A binder for this site on NusG, a transcription termination/antitermination protein from an unclassified Mesorhizobium, faced a mixed chemical problem. Aromatic and aliphatic side chains lay among acids, bases and exposed backbone. Covering oily surface is usually favorable, but polar groups that lose their water need new partners in return.

The target sequence, possibly a single domain, was: MSAPQNDNRGDWYIVSCHPHAERQACAEIAALGQTVYLPSLRKEFHHRRYRKWIRQHYPLWPGYLLVLASEHWSRVLDCQHVTRVLRSQTYAGAGMPIAIHDADVQAIRLAQDTGQFDEMRVDRATVKPGDRLKLHEGALTGQAGTVESLGDARIVLLINAMGRELRTVVPVERVVG

The starting binder, a 63-residue helical miniprotein, was: QKEFQEFLSVFFKLFREASKGKKKNKEFFKELQSEIERFEKEGKISKSSAEFLKNLLKDFFSQ

Every structure and binding effect described here was predicted by computation, and none was measured.

The binder met the target with its first and third helices. On the first, Phe12 lay against the target's Leu60, Trp61 and Phe117, and Phe15 against Tyr64. On the third, Phe52 and Leu56 touched the target's Trp61, while Asp59 paired with Arg84. Each round applied script-chosen swaps to the reference, the best design up to that point. All swaps were in the binder.

## Round 1: Positions 46, 55 and 58

Ser46Thr + Asn55Ala + Lys58Asp left predicted binding essentially unchanged, and the start remained the reference. Loop residue 46 only brushed the target's Asp104 as either serine or threonine. On the third helix, Ala55 met the target's Ile98 as asparagine had, and position 58 found no lasting partner with either charge. Although the binder's Phe15 lost touch with the target's Tyr64, these peripheral swaps seemed well tolerated together.

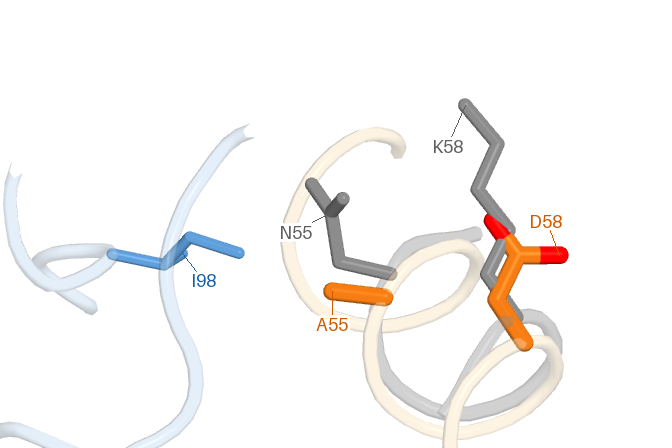
Asn55Ala and Lys58Asp are shown with the target's Ile98, with old side chains in gray, new ones in orange and target residues in blue. The close-ups each come from a single predicted structure, whose polar contacts are dashed; the text counts only contacts that most of the models share.

## Round 2: Positions 52 and 63

With Phe52Gln + Gln63Val, the design was far less likely to bind, by the model, and was dropped. No reliable complex emerged. Phe52 had rested on the target's Trp61 and Ile100, and the terminal Gln63 had hydrogen-bonded to Tyr64. Glutamine offered a polar amide to an oily patch, and valine had no side-chain group for hydrogen bonding. Either could have mattered.

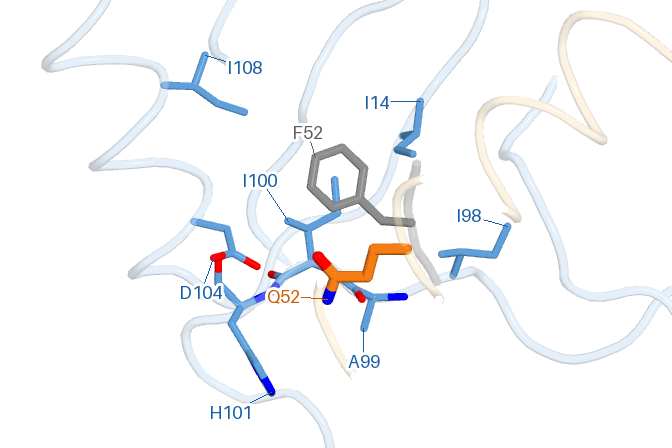
Phe52Gln is overlaid on the reference pose, near the target's Ile14, Ile98, Ile100 and Ile108.

## Round 3: Positions 15 and 52

Phe15Leu + Phe52His made predicted binding much weaker and was discarded. The model could not place this variant with confidence. Leucine lacked the flat ring that Phe15 had set against the target's Tyr64. Histidine kept a ring at 52, but a smaller, more polar one, plausibly a poor match for the target's Trp61 and Ile100. The two effects could not be separated.

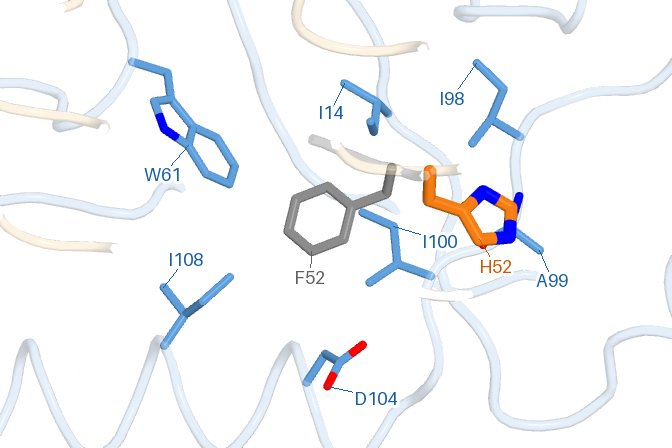
Phe52His is superimposed on the reference pose, with the target's Ile14, Trp61 and Ile100.

## Round 4: Positions 1, 12 and 59

Predicted binding fell sharply with Gln1His + Phe12Leu + Asp59Glu, so the reference stood. Gln1 had no regular partner, whereas Phe12 had touched the target's Leu60, Trp61 and Phe117. Asp59 had hydrogen-bonded to the target's Tyr64, leaned on Leu86 and formed a salt bridge with Arg84. Glutamate preserved the charge but added a carbon, which might have upset that geometry. With several swaps and no dependable pose, the cause stayed open.

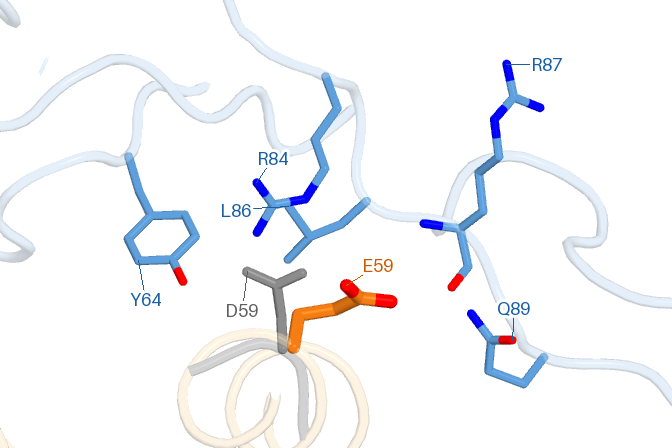
Asp59Glu is laid onto the reference pose beside the target's Tyr64, Arg84 and Leu86.

## Round 5: Position 51

Glu51Lys made no real difference to predicted binding and was not kept. Neither side chain at this third-helix position engaged the target consistently, which probably explained why a charge reversal mattered so little. Elsewhere, the binder's Gln5 gained contact with the target's Ala111, and its Ser48 lost a hydrogen bond to His101.

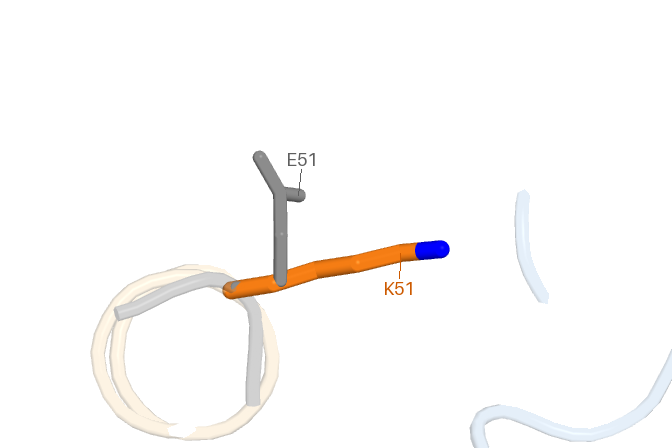
Glu51Lys is shown, with no target residue near enough to be drawn.

## Round 6: Position 5

After Gln5Glu, predicted binding was greatly reduced, and the swap was rejected. Gln5, early in the first helix, had hydrogen-bonded to the target's Gln116, while the variant yielded no trustworthy complex. Glutamate has nearly the same shape, but it is charged and normally cannot donate a hydrogen bond. Losing the donor, or holding a charge against the target, was a likely explanation.

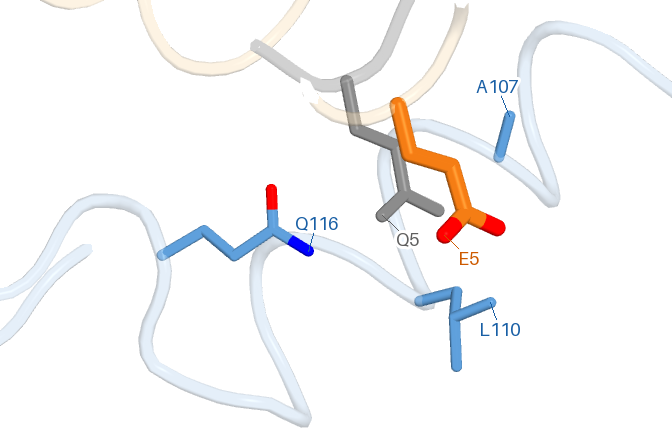
Gln5Glu is shown with the target's Ala107, Leu110 and Gln116.

## Round 7: Position 56

Leu56Phe gave weaker predicted binding and was set aside. Like leucine, the ring reached the target's Trp61 and Tyr64, but the binder's Phe15 and Asp59 both stopped nestling against Tyr64. The extra bulk may have crowded its neighbors: a larger hydrophobic residue can cost more contact than it adds.

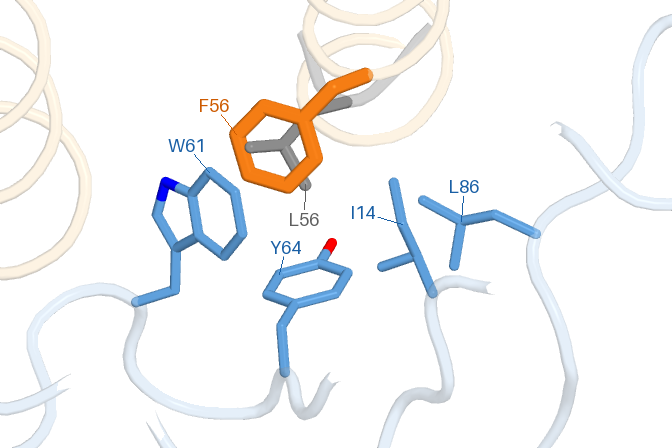
Leu56Phe appears among the target's Ile14, Trp61, Tyr64 and Leu86.

## Round 8: Positions 49 and 55

Ser49Leu + Asn55Ala improved predicted binding, and this variant became the reference. Position 49, near the start of the third helix, traded a hydrogen bond to the target's Asp104 for a nonpolar contact with the same residue. Ala55 again met the target's Ile98.

The first helix also adjusted. The binder's Leu8 reached Phe117, and its Arg16 gained contact with Pro62 and a hydrogen bond to the backbone of Leu60. In exchange, the binder's Phe4 left Asp104 and its Ser48 lost the bond to His101. Both new residues favor helices and may have helped the binder seat itself, but neither was tested alone.

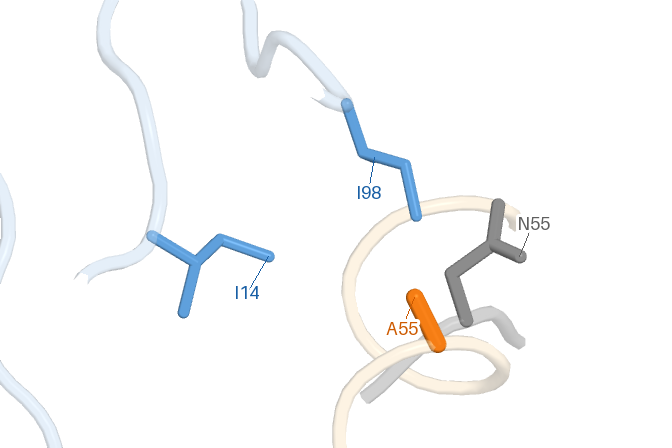
Asn55Ala is shown beside the target's Ile14 and Ile98.

## Round 9: Positions 9, 14 and 37

The model judged Ser9Ala + Leu14Arg + Glu37Lys more likely to bind, and all three swaps were carried forward. The contacts did not explain why. Ser9 by now only grazed the target's Gln116 and Phe117, as did alanine, and positions 14 and 37 stayed clear of the target. Helix stability or overall charge might have contributed.

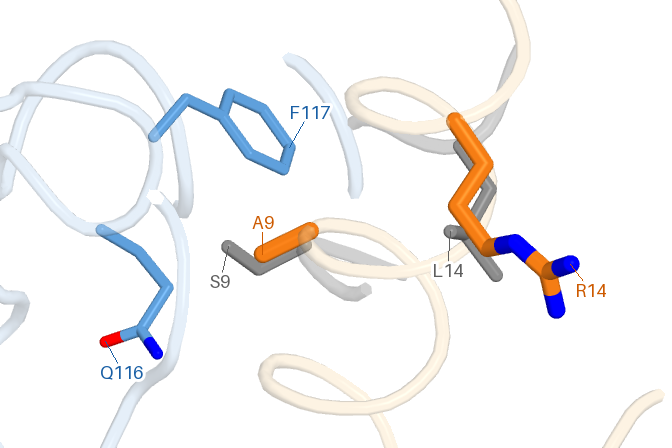
Ser9Ala and Leu14Arg are shown with the target's Gln116 and Phe117.

## Round 10: Positions 12 and 15

Phe12Gly + Phe15Glu weakened predicted binding severely and was not adopted. Phe12 had covered the target's Leu60, Trp61 and Phe117, and Phe15 now lay against both Trp61 and Tyr64. Their replacements only skimmed this surface. The binder's Phe11 picked up Trp61, but its Arg16 lost contact with Leu41 and Leu60. Two rings had gone and an acid had arrived beside hydrophobic residues, and this round alone could not apportion the loss.

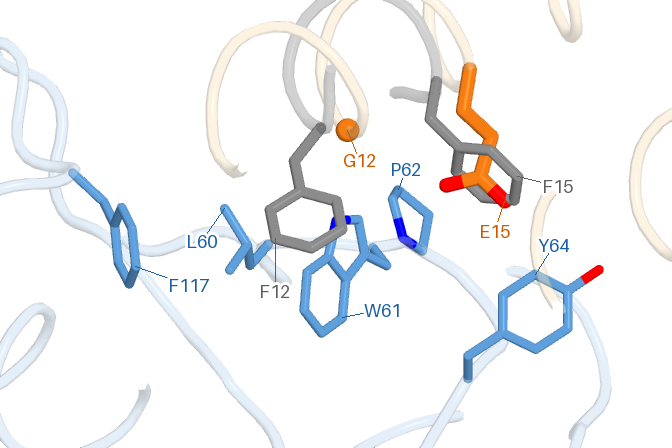
Phe12Gly and Phe15Glu face the target's Leu60, Trp61, Pro62, Tyr64 and Phe117.

## Round 11: Positions 52, 55 and 59

Phe52Arg + Ala55Tyr + Asp59Asn was much less likely to bind, by the model, and the reference held. The variant had no credible docked arrangement. In the reference, Phe52 sat among the target's Ile14, Trp61, Leu66 and Ile100, an unpromising place for a charge. Tyrosine added bulk beside the target's Ile98, and asparagine gave up the charge that had paired with Arg84. Any of these could have done harm.

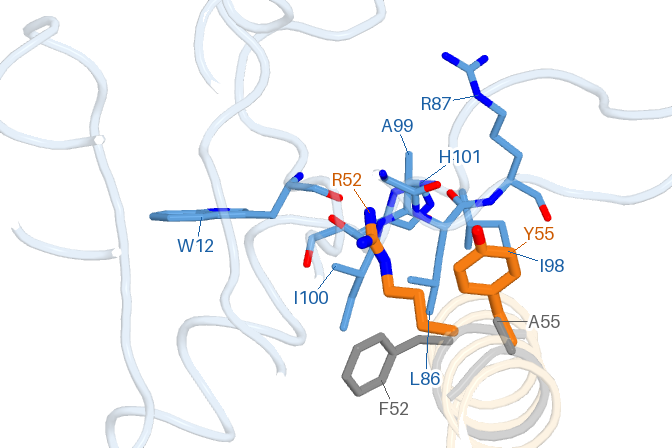
Phe52Arg and Ala55Tyr are overlaid on the reference pose, near the target's Leu86, Ile98 and Ile100.

## Round 12: Positions 4 and 59

Phe4Ala + Asp59Leu brought a large drop in predicted binding and was abandoned. Again the model settled on no convincing complex. Alanine removed the ring that had rested on the target's Ala107. Leucine at 59 could make neither the hydrogen bond to the target's Tyr64 nor the salt bridge with Arg84. Both losses were plausible causes.

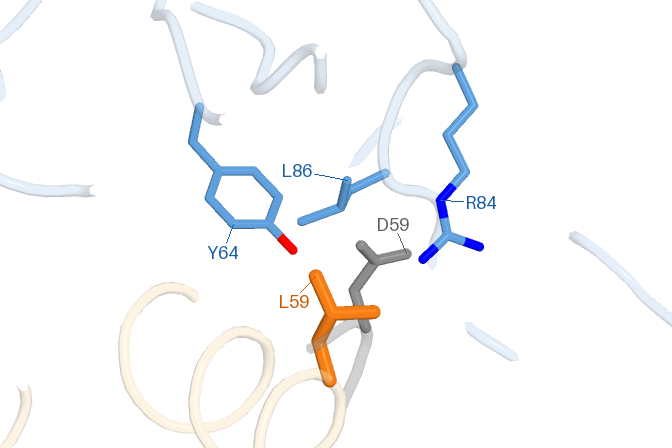
Asp59Leu is shown with the target's Tyr64, Arg84 and Leu86.

## Round 13: Position 6

Predicted binding was about the same with Glu6Arg, and the reference kept its glutamate. Glu6, on the first helix, had formed a salt bridge with the target's Arg132, while arginine found no stable partner. The bridge between the binder's Lys13 and the target's Glu119 also vanished. Such pairs probably added little here, as is common where water competes for the charges.

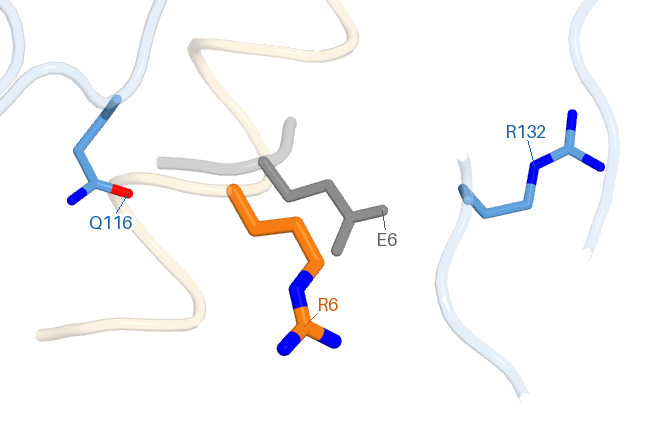
Glu6Arg appears near the target's Gln116 and Arg132.

## Round 14: Positions 52 and 58

Phe52Ile + Lys58Pro left predicted binding far weaker, and neither swap was retained. Isoleucine kept the target's Ile100 but no longer reached Ile14, Trp61 or Leu66. The binder's Ser48 and Leu49 also lost their holds on His101 and Asp104, although its Gln63 regained a bond to Tyr64. Lys58 had only brushed the target's Gln89, but proline lacks the backbone hydrogen that a helix needs. An underfilled pocket, a distorted helix or both could account for the result.

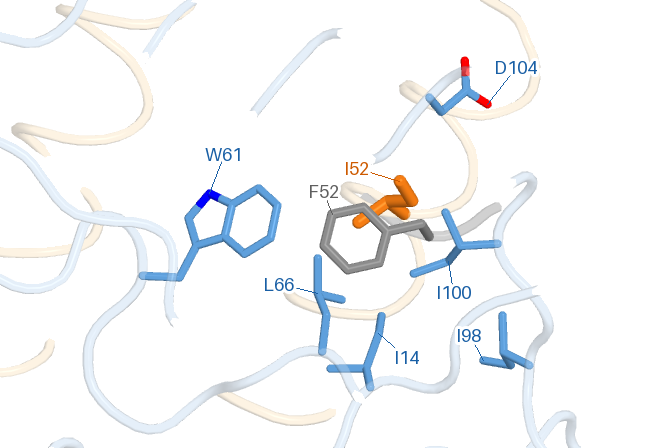
Phe52Ile is shown among the target's Ile14, Trp61, Leu66 and Ile100.

## Round 15: Position 12

Phe12Gly produced stronger predicted binding and gave a new reference. Glycine made only glancing contact with the target's Leu60 and Trp61, where the ring had rested on both and on Phe117. However, the binder's Phe11 now met Trp61 and its Phe15 extended to Pro62, while its Lys13 lost the bridge to Glu119. Removing the side chain may have let the neighboring rings settle against the target.

This also clarified round 10, whose variant differed from this one only by Phe15Glu. The glutamate was therefore responsible for that large predicted loss.

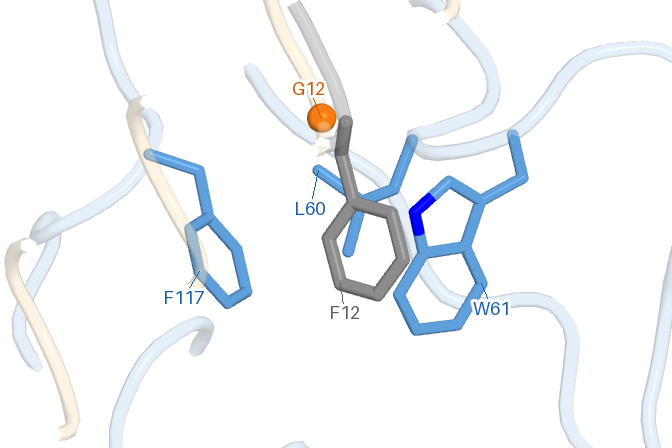
Phe12Gly is shown opposite the target's Leu60, Trp61 and Phe117.

## Round 16: Positions 4, 16 and 63

Phe4Leu + Arg16Val + Gln63His reduced predicted binding and was passed over. Leu4 failed to keep the contact with the target's Ala107. Val16 still touched the target's Pro62, but lacked arginine's reach to Leu41 and Leu60 and its hydrogen bond to the Leu60 backbone. His63 preserved glutamine's interactions with the target's Arg84. Relieving the possible repulsion between Arg16 and the target's Lys43 apparently did not offset the combined losses.

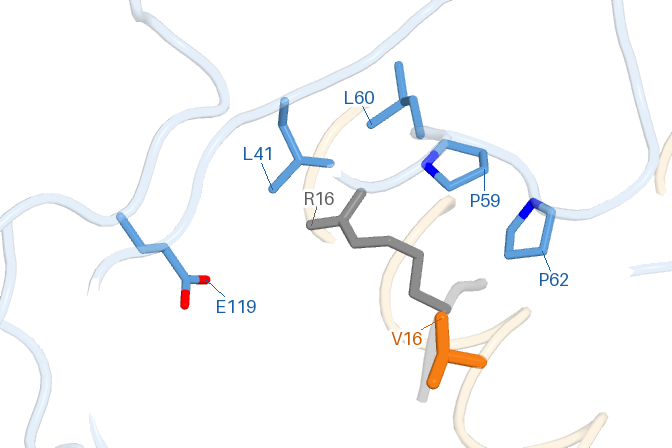
Arg16Val is shown with the target's Leu41, Leu60 and Pro62.

## Round 17: Position 15

With Phe15Gln, predicted binding was weaker, and phenylalanine stayed. The ring had spanned the target's Trp61, Pro62 and Tyr64. Glutamine kept Trp61 and hydrogen-bonded to the Pro62 backbone, but lost Tyr64. The new bond seemed a poor trade for broad nonpolar contact, consistent with the larger penalty for charged glutamate here.

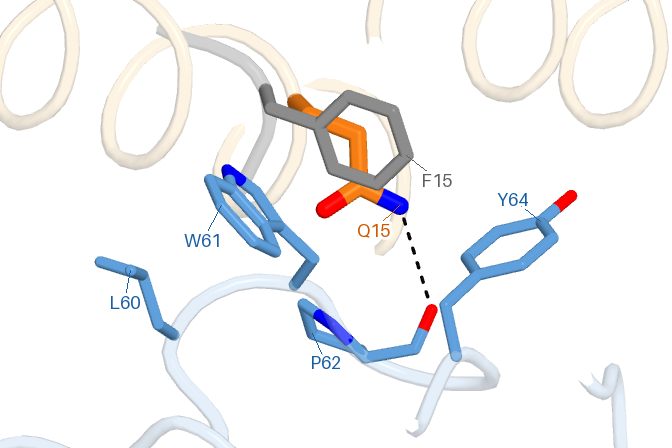
Phe15Gln appears beside the target's Trp61, Pro62 and Tyr64.

## What the target wanted

The best design was that of round 15, carrying Ser9Ala + Phe12Gly + Leu14Arg + Glu37Lys + Ser49Leu + Asn55Ala. Its complex was modelled with confidence, and its predicted binding was far stronger than at the start.

Its sequence was: QKEFQEFLAVFGKRFREASKGKKKNKEFFKELQSEIKRFEKEGKISKSLAEFLKALLKDFFSQ

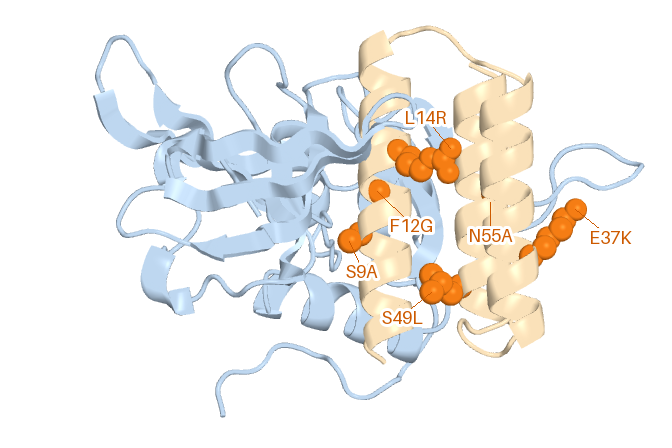
The whole final complex is shown with the target in pale blue, the binder in pale orange and the side chains that differ from the start as orange spheres.

The predictions favored a close-fitting hydrophobic cluster around the target's Trp61 and Tyr64, supplied by the binder's Phe11, Phe15, Phe52 and Leu56. Size mattered in both directions: position 15 preferred its ring to polar side chains, but 56 preferred leucine to phenylalanine, and 12 did better with glycine than with a ring. Every replacement of Phe52 fared badly, though always alongside other swaps.

Around this cluster, the predictions favored a neutral amide at binder position 5, facing the target's Gln116. On the less direct evidence of combined swaps, they also supported Asp59 between the target's Tyr64 and Arg84, Arg16 reaching the Leu60 backbone, Phe4 against Ala107, and Leu49 with Ala55 on the third helix.

They argued against acids at binder positions 5 and 15, extra bulk at 56 and, more tentatively, proline within the third helix. Charge reversals at 6 and 51 changed little, suggesting that fit at the hydrophobic center counted for more than charge at the edges.